Reading a nanobody interface, one change at a time

Our target was a lipocalin-like domain-containing protein from the leotiomyceta, a large group of fungi. Lipocalin-type folds are typically small barrels of strands. The site combined strand residues, among them Tyr21, Tyr23, Leu118, Lys120, Thr122, Glu124, Val149 and Arg153, with loop residues, notably a proline-bearing stretch from Pro25 to Ser29 and another from Pro135 to Pro138. So it offered greasy patches, aromatic rings and charges of both signs.

Target sequence: MERPKSLRSQLTGSWSLESYYAYLPKDPSDIYHPMGPNATGIIMYEIERNGSPMYTSDGYMSAQLCNPEPSSTAAQPYIAYTGAFWLDEAGDEKGPLLHHQMRDSNLSALRGDVQRRLMKITDENDGSRYLTLAPEGPMVIGPDGLERVLVVRWKRLEDNSDGLRSHPSKDVGGKL

The binder was a nanobody, a single antibody domain reaching out with three loops, CDR1 to CDR3. Residues are numbered sequentially along each chain.

Starting binder sequence: EVQLVESGGGLVQAGGSLRLSCVASGITISDSIMAWYRQPPGNERDWVATINFGLTFYADSVKGRFTVSRDNAKNTLYLQMNSLEPEDTATYYCWDQFRKIWGQGTLVTVSS

Predicted starting complex, target first:
């Protein structure tokens, strides 16, 4: 029988964007989509491999999010950021906390910040795995100026290592 | 099948307390935004409380008196109602935002 993996171990790897929305706490059926209802994206987490224990960071992450319908004037068309990450699995009374160092981003307002996210990983009956992230509280977001809680849900991507073992990269410069 | 079933309503004197339960079956509530609403007799349904992760939000009329919580092991949402007032008389509903489903409601009557 296989042991359950740690939360940190489950986080490692790649996730595709499932949904990106902000709900109104006083009417949670009222949903705003900052990047439109069909946003796409990938986030990747990679753990550092050196042998030293007691690091303040677990590794590096990279995220890209895209609104495929860029005609929306209220939505951000593209968000990209990279940096270190670390996970406080104990968290506080609200649960585990995931930290994203926003070292580089296409959005200048994000650079230099540490983004703190409540996080959970859930399994669905069909074998799908999801990573759900939310800030620690409401923020003003959307055209109505009301405070909302952002929710970003990511779906686990399959391991692609076996699919990339063979490369057609041999230089064939006009030969058959 | 997917269901939300409320219970714990009844008749209580003003100043009293009740604890409502909403038991979910066929779904897991821990991955969703859950809320309580209430519908006073002859009136529209009003929002009462919301819970997501460890974040909780309350209508001004119930803040400090009502507490929303959930027990993920029992797949149950709770509403603890203290210092009840006659204006709290209503049918109380739980709601799952992710799945867009309602319970059938439980009646709370607060006598003066």
């Amino acid at each position: 029988m296989e042991r359950p993996k740690s939360l940190r171990s489950q986080l490692t790897g790649s996730w595709s964007l499932e949904s990106y929305y902000a709900y109104l706490p006083k009417d949670p059926s009222d949903i705003y989509h900052p990047m439109g209802p069909n946003a796409t994206g990938i986030i990747m987490y990679e753990i550092e491999r050196n042998g030293s224990p007691m690091y303040t960071s677990d590794g590096y992450m990279s995220a890209q999010l895209c609104n495929p319908e860029p005609s929306s004037t209220a939505a951000q068309p593209y968000i990209a950021y990279t940096g270190a990450f670390w996970l406080d699995e104990a968290g506080d009374e609200k649960g585990p906390l995931l930290h994203h160092q926003m070292r580089d981003s296409n959005l200048s307002a994000l650079r230099g910040d540490v983004q703190r996210r409540l996080m959970k990983i859930t399994d669905e009956n069909d074998g799908s795995r999801y990573l759900t992230l939310a800030p620690e509280g409401p923020m003003v977001i959307g055209p109505d100026g009301l405070e909302r809680v952002l929710v970003v849900r990511w779906k686990r991507l399959e391991d692609n290592s076996d699919g990339l073992r063979s490369h057609p990269s041999k230089d064939v410069g006009g030969k058959l | 099948e997917v269901q939300l079933v409320e219970s714990g309503g009844g008749l209580v004197q003003a100043g009293g307390s009740l604890r409502l339960s909403c038991v979910a079956s066929g779904i897991t509530i821990s991955d969703s935004i859950m809320a309580w609403y209430r519908q006073p007799p002859g009136n529209e349904r009003d929002w009462v409380a919301t819970i997501n992760f460890g974040l909780t939000f309350y209508a001004d009329s119930v803040k400090g008196r009502f507490t929303v919580s959930r027990d993920n092991a029992k797949n149950t949402l709770y509403l603890q109602m203290n210092s009840l007032e006659p204006e709290d008389t209503a049918t109380y509903y739980c709601w799952d935002q992710f799945r867009k489903i309602w319970g059938q409601g439980t009646l709370v009557t607060v006598s003066s």

In the starting model, CDR1 lay near Lys120, Thr122 and Glu124, CDR2 covered the middle of the site, and CDR3 reached both the Pro28 loop and Arg153. All the structures and outcomes in this talk are computed predictions from a structure model, not laboratory measurements. Each step was judged against the template, meaning the best design so far.

1. The first change was W95Q, in CDR3. The binder's Trp95 lay against the target's Pro28 and Ser29. For W95Q, the model expected binding to fall. It could not place the new Gln95 with confidence, so there were no contacts to read. A likely reason is that glutamine lacks the broad aromatic face that tryptophan offered to the proline. The template stayed as it was.

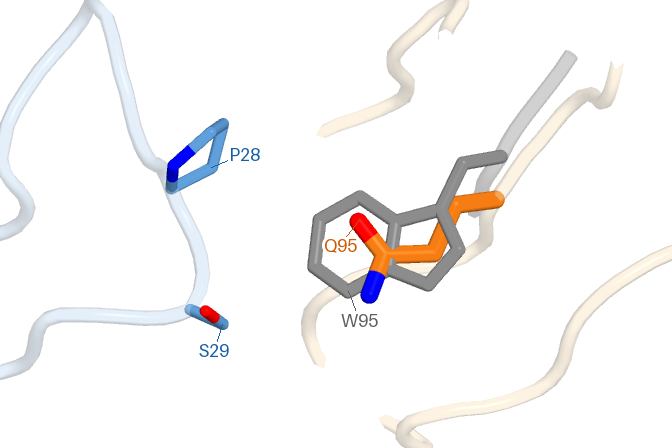
W95Q, with the old side chain in gray, the new one in orange, and the target's Pro28 and Ser29 in blue. In every panel, a dashed line is a polar contact in that particular model; the text goes by what most predictions agree on, which may be fewer bonds.

2. Next came F57P, near the end of CDR2. Phe57 sat among the target's Pro25, Pro138 and Val149, a greasy pocket. Bottom line on F57P: much poorer predicted binding. Again the model gave no trustworthy placement. Proline is smaller, has no aromatic ring and stiffens the backbone, any of which might have hurt. The template was kept.

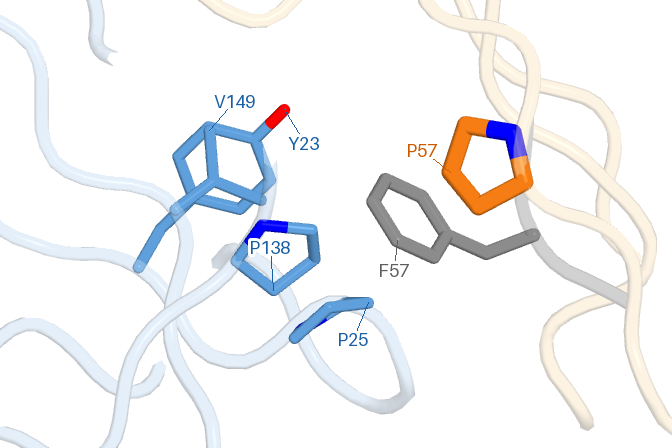
F57P, shown with the target's Tyr23, Pro25, Pro138 and Val149.

3. The third step returned to CDR3 with F98K. Phe98 had rested against the target's Arg153. Evaluated with F98K, this binder was predicted to bind far more strongly than the template. Lys98 formed a salt bridge with the target's Glu124, although it also sat near the like-charged Arg153. The gain probably came from pairing a positive charge with that acid. F98K was carried forward into a new template.

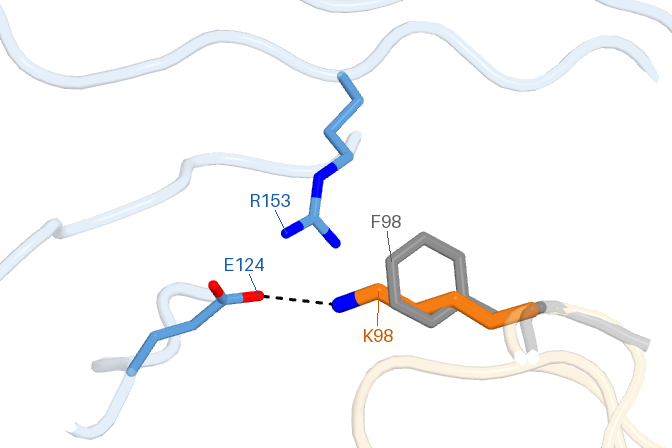
F98K, shown with the target's Glu124 and Arg153.

4. D31L followed, in CDR1. Asp31 touched the target's Thr122 and lay close to Glu124, an acid facing an acid. Under D31L, the predicted affinity moved downward. Leu31 still touched Thr122, and the binder's Asn52 picked up a hydrogen bond to Tyr23. Removing the like charge might have been expected to help, and the contacts don't explain why it didn't. Asp31 stayed.

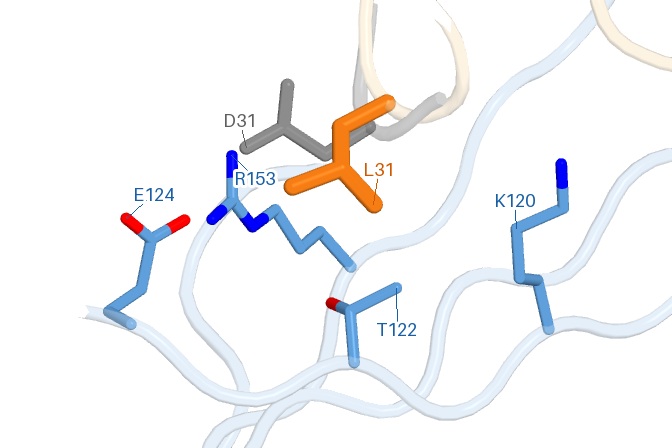
D31L, shown with the target's Lys120, Thr122, Glu124 and Arg153.

5. Three changes then came together: I33V in CDR1, N52H in CDR2 and R99K in CDR3. Ile33 lay against the target's Tyr23, Asn52 made only glancing contact with Tyr23, Lys120 and Val151, and Arg99 had no steady contact. The triple mutant was classed, by prediction, as affinity-enhancing. Val33 kept its place on Tyr23, while His52 settled against Tyr23 and Val151; Lys99 still touched nothing steadily. Elsewhere, the binder's Thr28 gained contact with Thr122 and hydrogen bonds to Asp123 and Glu124, while Ser30 lost its backbone hydrogen bond to Lys120. The histidine ring may suit Tyr23 better than asparagine did, but the trio was never separated. All three changes joined the template.

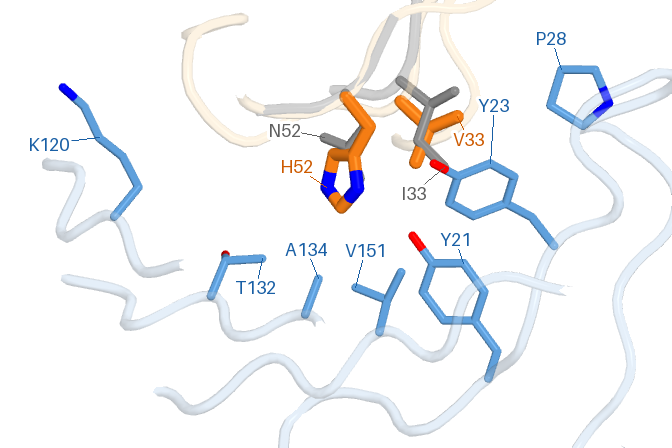
N52H and I33V, shown with target residues including Tyr21, Tyr23, Lys120 and Val151.

6. D31L was tried again, now in the new setting. Here Asp31 had a richer role: a salt bridge with the target's Arg153, hydrogen bonds to Thr122 and Thr132, and contact with Lys120, with Glu124 still nearby. For D31L, the model once more expected binding to fall. Leu31 kept only its contacts with Lys120 and Thr122, and Thr28 lost its contacts with the target. Leucine has no charge to pair with Arg153, which probably mattered in this setting. The template was unchanged.

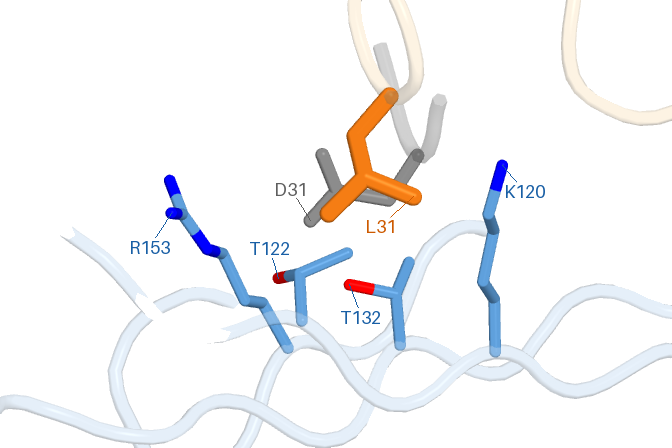
D31L in the later template, shown with the target's Lys120, Thr122, Thr132 and Arg153.

7. Another trio followed: S30T in CDR1, with G54R and F57Y in CDR2. Ser30 lay against the target's Lys120, Gly54 hovered near Glu93 and Lys94, and Phe57 filled its pocket of Pro25, Pro138 and Val149. Bottom line on S30T, G54R and F57Y: predicted binding essentially unaffected. Thr30 added contact with Thr122, and Arg54 reached Lys94, partly through a hydrogen bond to its backbone. Tyr57, however, kept only Pro25. Gains and losses may have cancelled, though the bundle cannot show which change did what. The template stood.

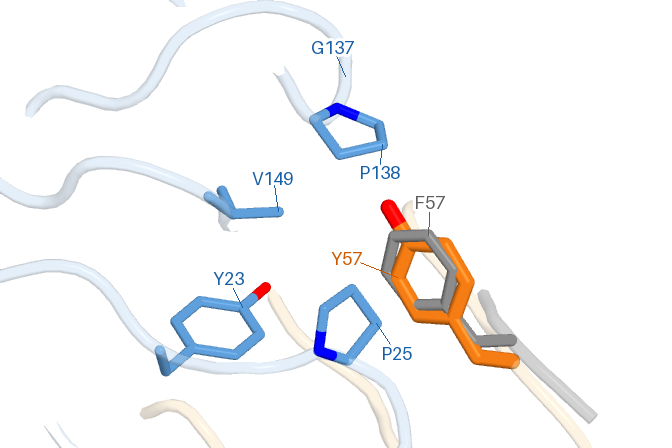
F57Y, shown with the target's Tyr23, Pro25, Gly137, Pro138 and Val149.

8. F53P came next, in the middle of CDR2. Phe53 spread over the target's Leu118, Met119, Lys120, Thr132 and Ala134. Evaluated with F53P, this binder was predicted to bind far more weakly than the template. The whole pose changed, leaving Pro53 against Arg153 instead. Losing a large aromatic side chain from the center of the site probably removed an anchor. Phe53 stayed.

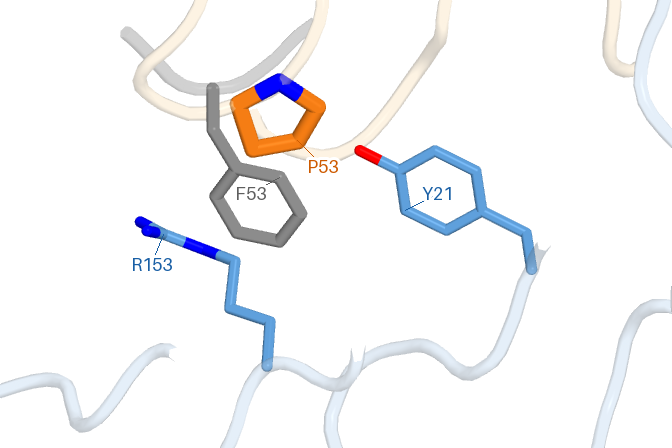
F53P, with the old binder laid onto the new pose and the target's Tyr21 and Arg153 drawn.

9. G54K then tested the tip of CDR2 alone. Gly54 had only slight contact with the target's Glu93 and Lys94. Under G54K, the predicted affinity hardly moved. Yet Lys54 formed a salt bridge with Glu136 and touched Leu118. The contacts alone would have suggested a gain; perhaps a charge pair at this spot adds little overall. The template kept its glycine.

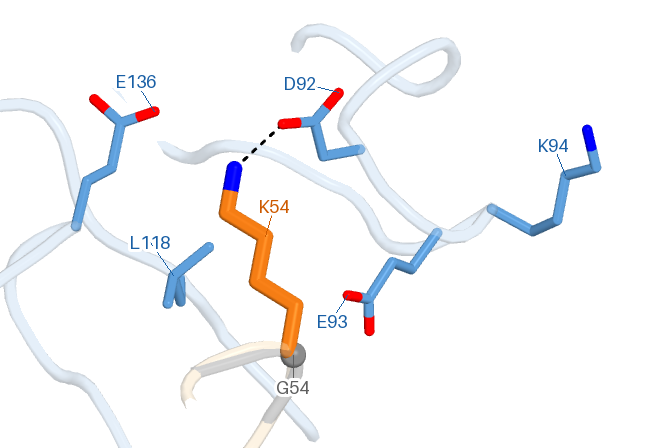
G54K, shown with target residues including Glu93, Lys94, Leu118 and Glu136.

10. H52M revisited CDR2. His52 rested against the target's Tyr23 and Val151. The H52M mutant was classed, by prediction, as strongly affinity-reducing. Met52 turned to Pro25 and Val149. Nearby, the binder's Gln97 switched from Tyr21 to Tyr23, and Phe53 lost its contact with Lys120. Methionine is greasy enough, but it has no aromatic ring to set against Tyr23, which may be what counted. His52 was retained.

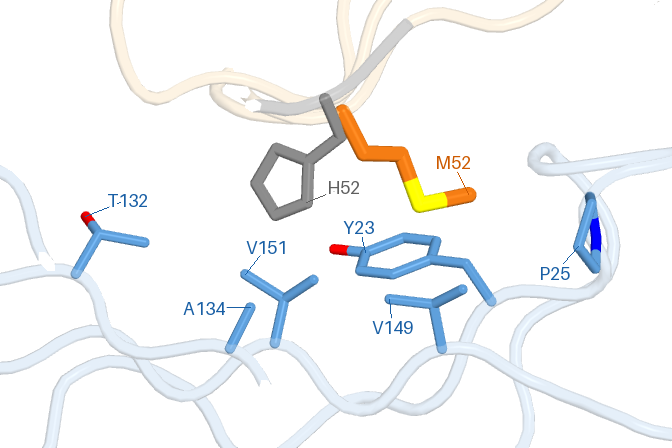
H52M, shown with target residues including Tyr23, Pro25, Val149 and Val151.

11. With W95T, attention went back to CDR3, where Trp95 still covered the target's Pro28 and Ser29. For W95T, the model expected binding to fall sharply. Thr95 made no steady contact; Gln97 moved onto Pro28, and Thr28 lost its contacts. Threonine is probably too small to replace tryptophan's broad surface. The template remained.

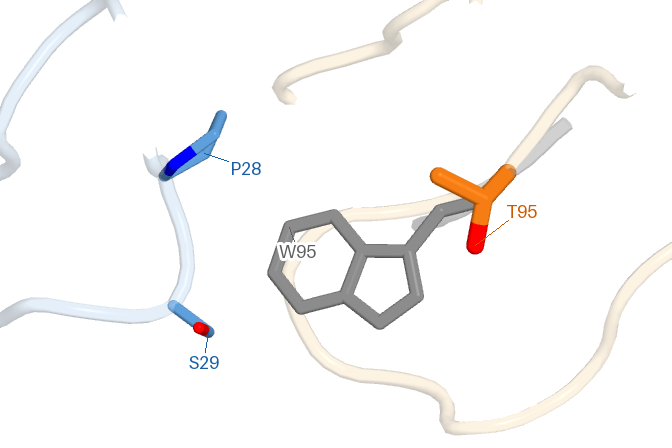
W95T, shown with the target's Pro28 and Ser29.

12. Three changes arrived together: D31Q in CDR1, L55D in CDR2 and W95Y in CDR3. Asp31 held its salt bridge with the target's Arg153, Leu55 nestled among Lys94, Leu118, Glu136, Gly137 and Val149, and Trp95 covered Pro28 and Ser29. Bottom line on D31Q, L55D and W95Y: much poorer predicted binding, with no reliable placement. An acid at 55 would suit neither the greasy neighbors nor Glu136, but the blame cannot be divided. None was kept.

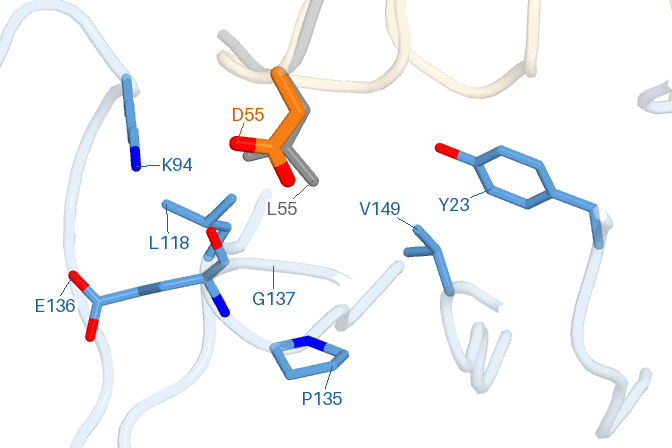
L55D, laid onto the earlier design's pose, with target residues including Lys94, Leu118, Glu136 and Val149.

13. T50M changed a small CDR2 residue. The side chain of Thr50 made a hydrogen bond to the backbone of the target's Pro25 and also touched Pro28. Evaluated with T50M, this binder was predicted to bind far more weakly than the template. Met50 made only slight contact with Pro25, and Thr28 lost its backbone hydrogen bond to Glu124. Methionine has no hydroxyl group to replace threonine's, a likely part of the cost. Thr50 stayed.

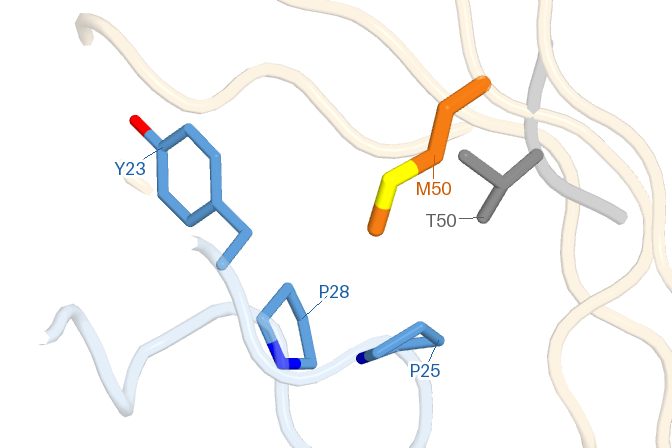
T50M, shown with the target's Tyr23, Pro25 and Pro28.

14. The next step joined V33I in CDR1 with H52N and F57Y in CDR2. Val33 touched the target's Tyr23, His52 touched Tyr23 and Val151, and Phe57 sat against Pro25, Pro138 and Val149. Under V33I, H52N and F57Y, the predicted affinity moved steeply downward. Ile33 reached Tyr21 as well as Tyr23, and Asn52 hydrogen-bonded to Tyr23 but lost Val151. Tyr57 kept only Pro25, and Asp31 no longer packed against Lys120 and Thr132. Less greasy contact around Val149 and Val151 may have contributed, but no single change can be blamed. The template held.

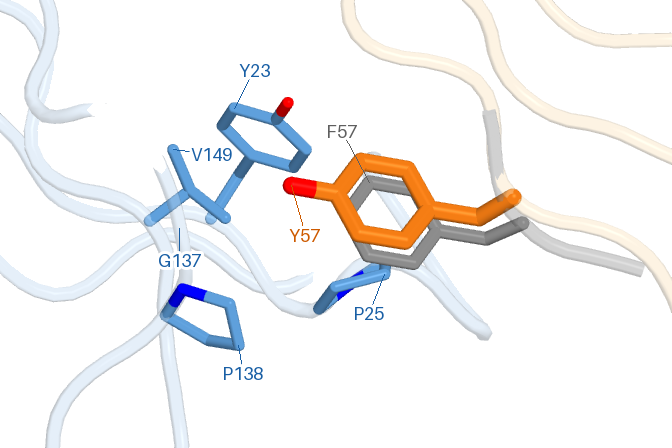
F57Y in this combination, shown with the target's Tyr23, Pro25, Gly137, Pro138 and Val149.

15. F53Q probed the center of CDR2 again, where Phe53 covered the target's Leu118, Met119, Lys120, Thr132 and Ala134. The F53Q mutant was classed, by prediction, as affinity-reducing, a plain loss rather than a severe one. Gln53 kept only Lys120. Ser30 gained a hydrogen bond to Thr122 while Asp31 lost its own. A polar side chain probably covers the greasy part of this surface poorly. Phe53 remained.

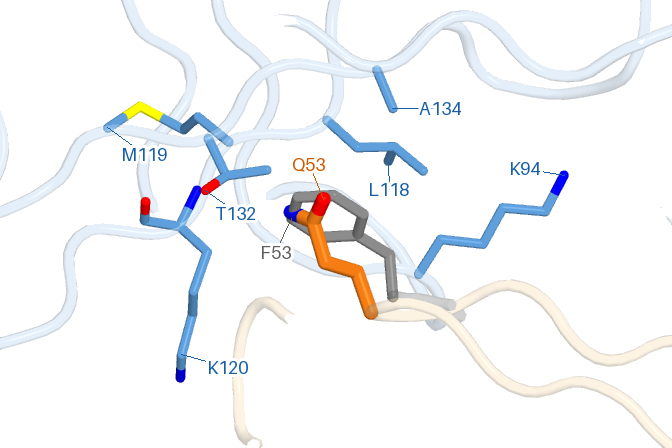
F53Q, shown with target residues including Leu118, Met119, Lys120, Thr132 and Ala134.

16. Then came V33W in CDR1 with T50Y and L55R in CDR2. Val33 lay on the target's Tyr23, Thr50 bonded to the Pro25 backbone, and Leu55 sat among Lys94, Leu118, Glu136, Gly137 and Val149. For V33W, T50Y and L55R, the model expected binding to fall steeply, and it found no dependable placement. Three larger side chains may simply have crowded the interface, though their effects cannot be separated. The template was left unchanged.

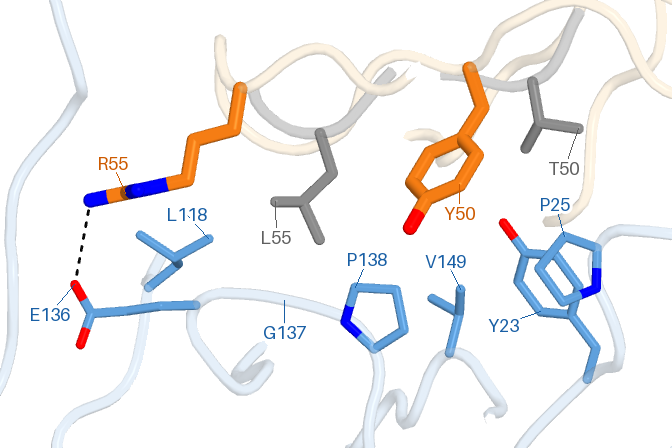
L55R and T50Y, shown with target residues including Tyr23, Pro25, Leu118, Glu136 and Val149.

That left the template from step 5 as the overall best, differing from the start by I33V, N52H, F98K and R99K. Its predicted binding was far stronger than the starting design's, and the model was confident of its interface.

Final binder sequence: EVQLVESGGGLVQAGGSLRLSCVASGITISDSVMAWYRQPPGNERDWVATIHFGLTFYADSVKGRFTVSRDNAKNTLYLQMNSLEPEDTATYYCWDQKKKIWGQGTLVTVSS

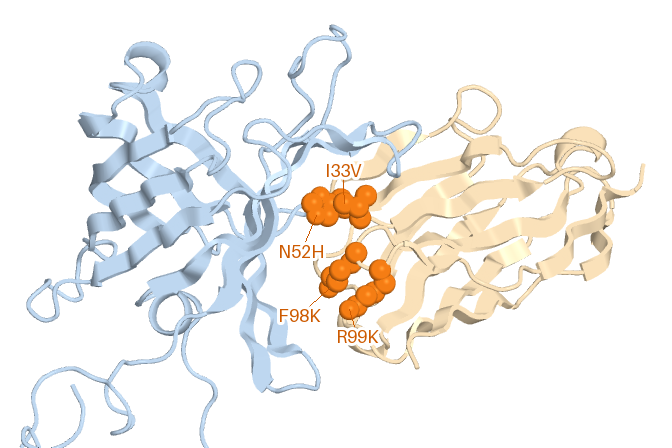
The whole final complex, with the target in pale blue, the binder in pale orange, and the side chains that differ from the start as orange spheres.

What did this target want from a binder? The predictions favored broad aromatic side chains at two places: Trp95 over Pro28 and Ser29, and Phe53 over the strand surface around Leu118 and Ala134. Every replacement tried at either position went with a loss. Phe57 belonged in the pocket of Pro25, Pro138 and Val149; proline there was costly, while tyrosine appeared only in bundles, one neutral and one much worse.

Charge mattered at the other end of the site. The predictions favored a positive Lys98 facing Glu124 and a negative Asp31 facing Arg153, and leucine at 31 lost twice. A new charge pair was no guarantee, however, since Lys54 gained one with Glu136 for no clear benefit.

Among the smaller contacts, Thr50 was favored for its hydrogen bond to Pro25, and His52 was clearly favored over methionine. Its advantage over asparagine, like that of Val33 over isoleucine, rests on combined changes. Leu55 looked well suited to its greasy surroundings, but it too was replaced only in company. The advice the predictions favor, then, is to avoid trading the aromatic anchors for small or polar side chains, to avoid proline at 53 and 57, and to test the bundled positions one at a time.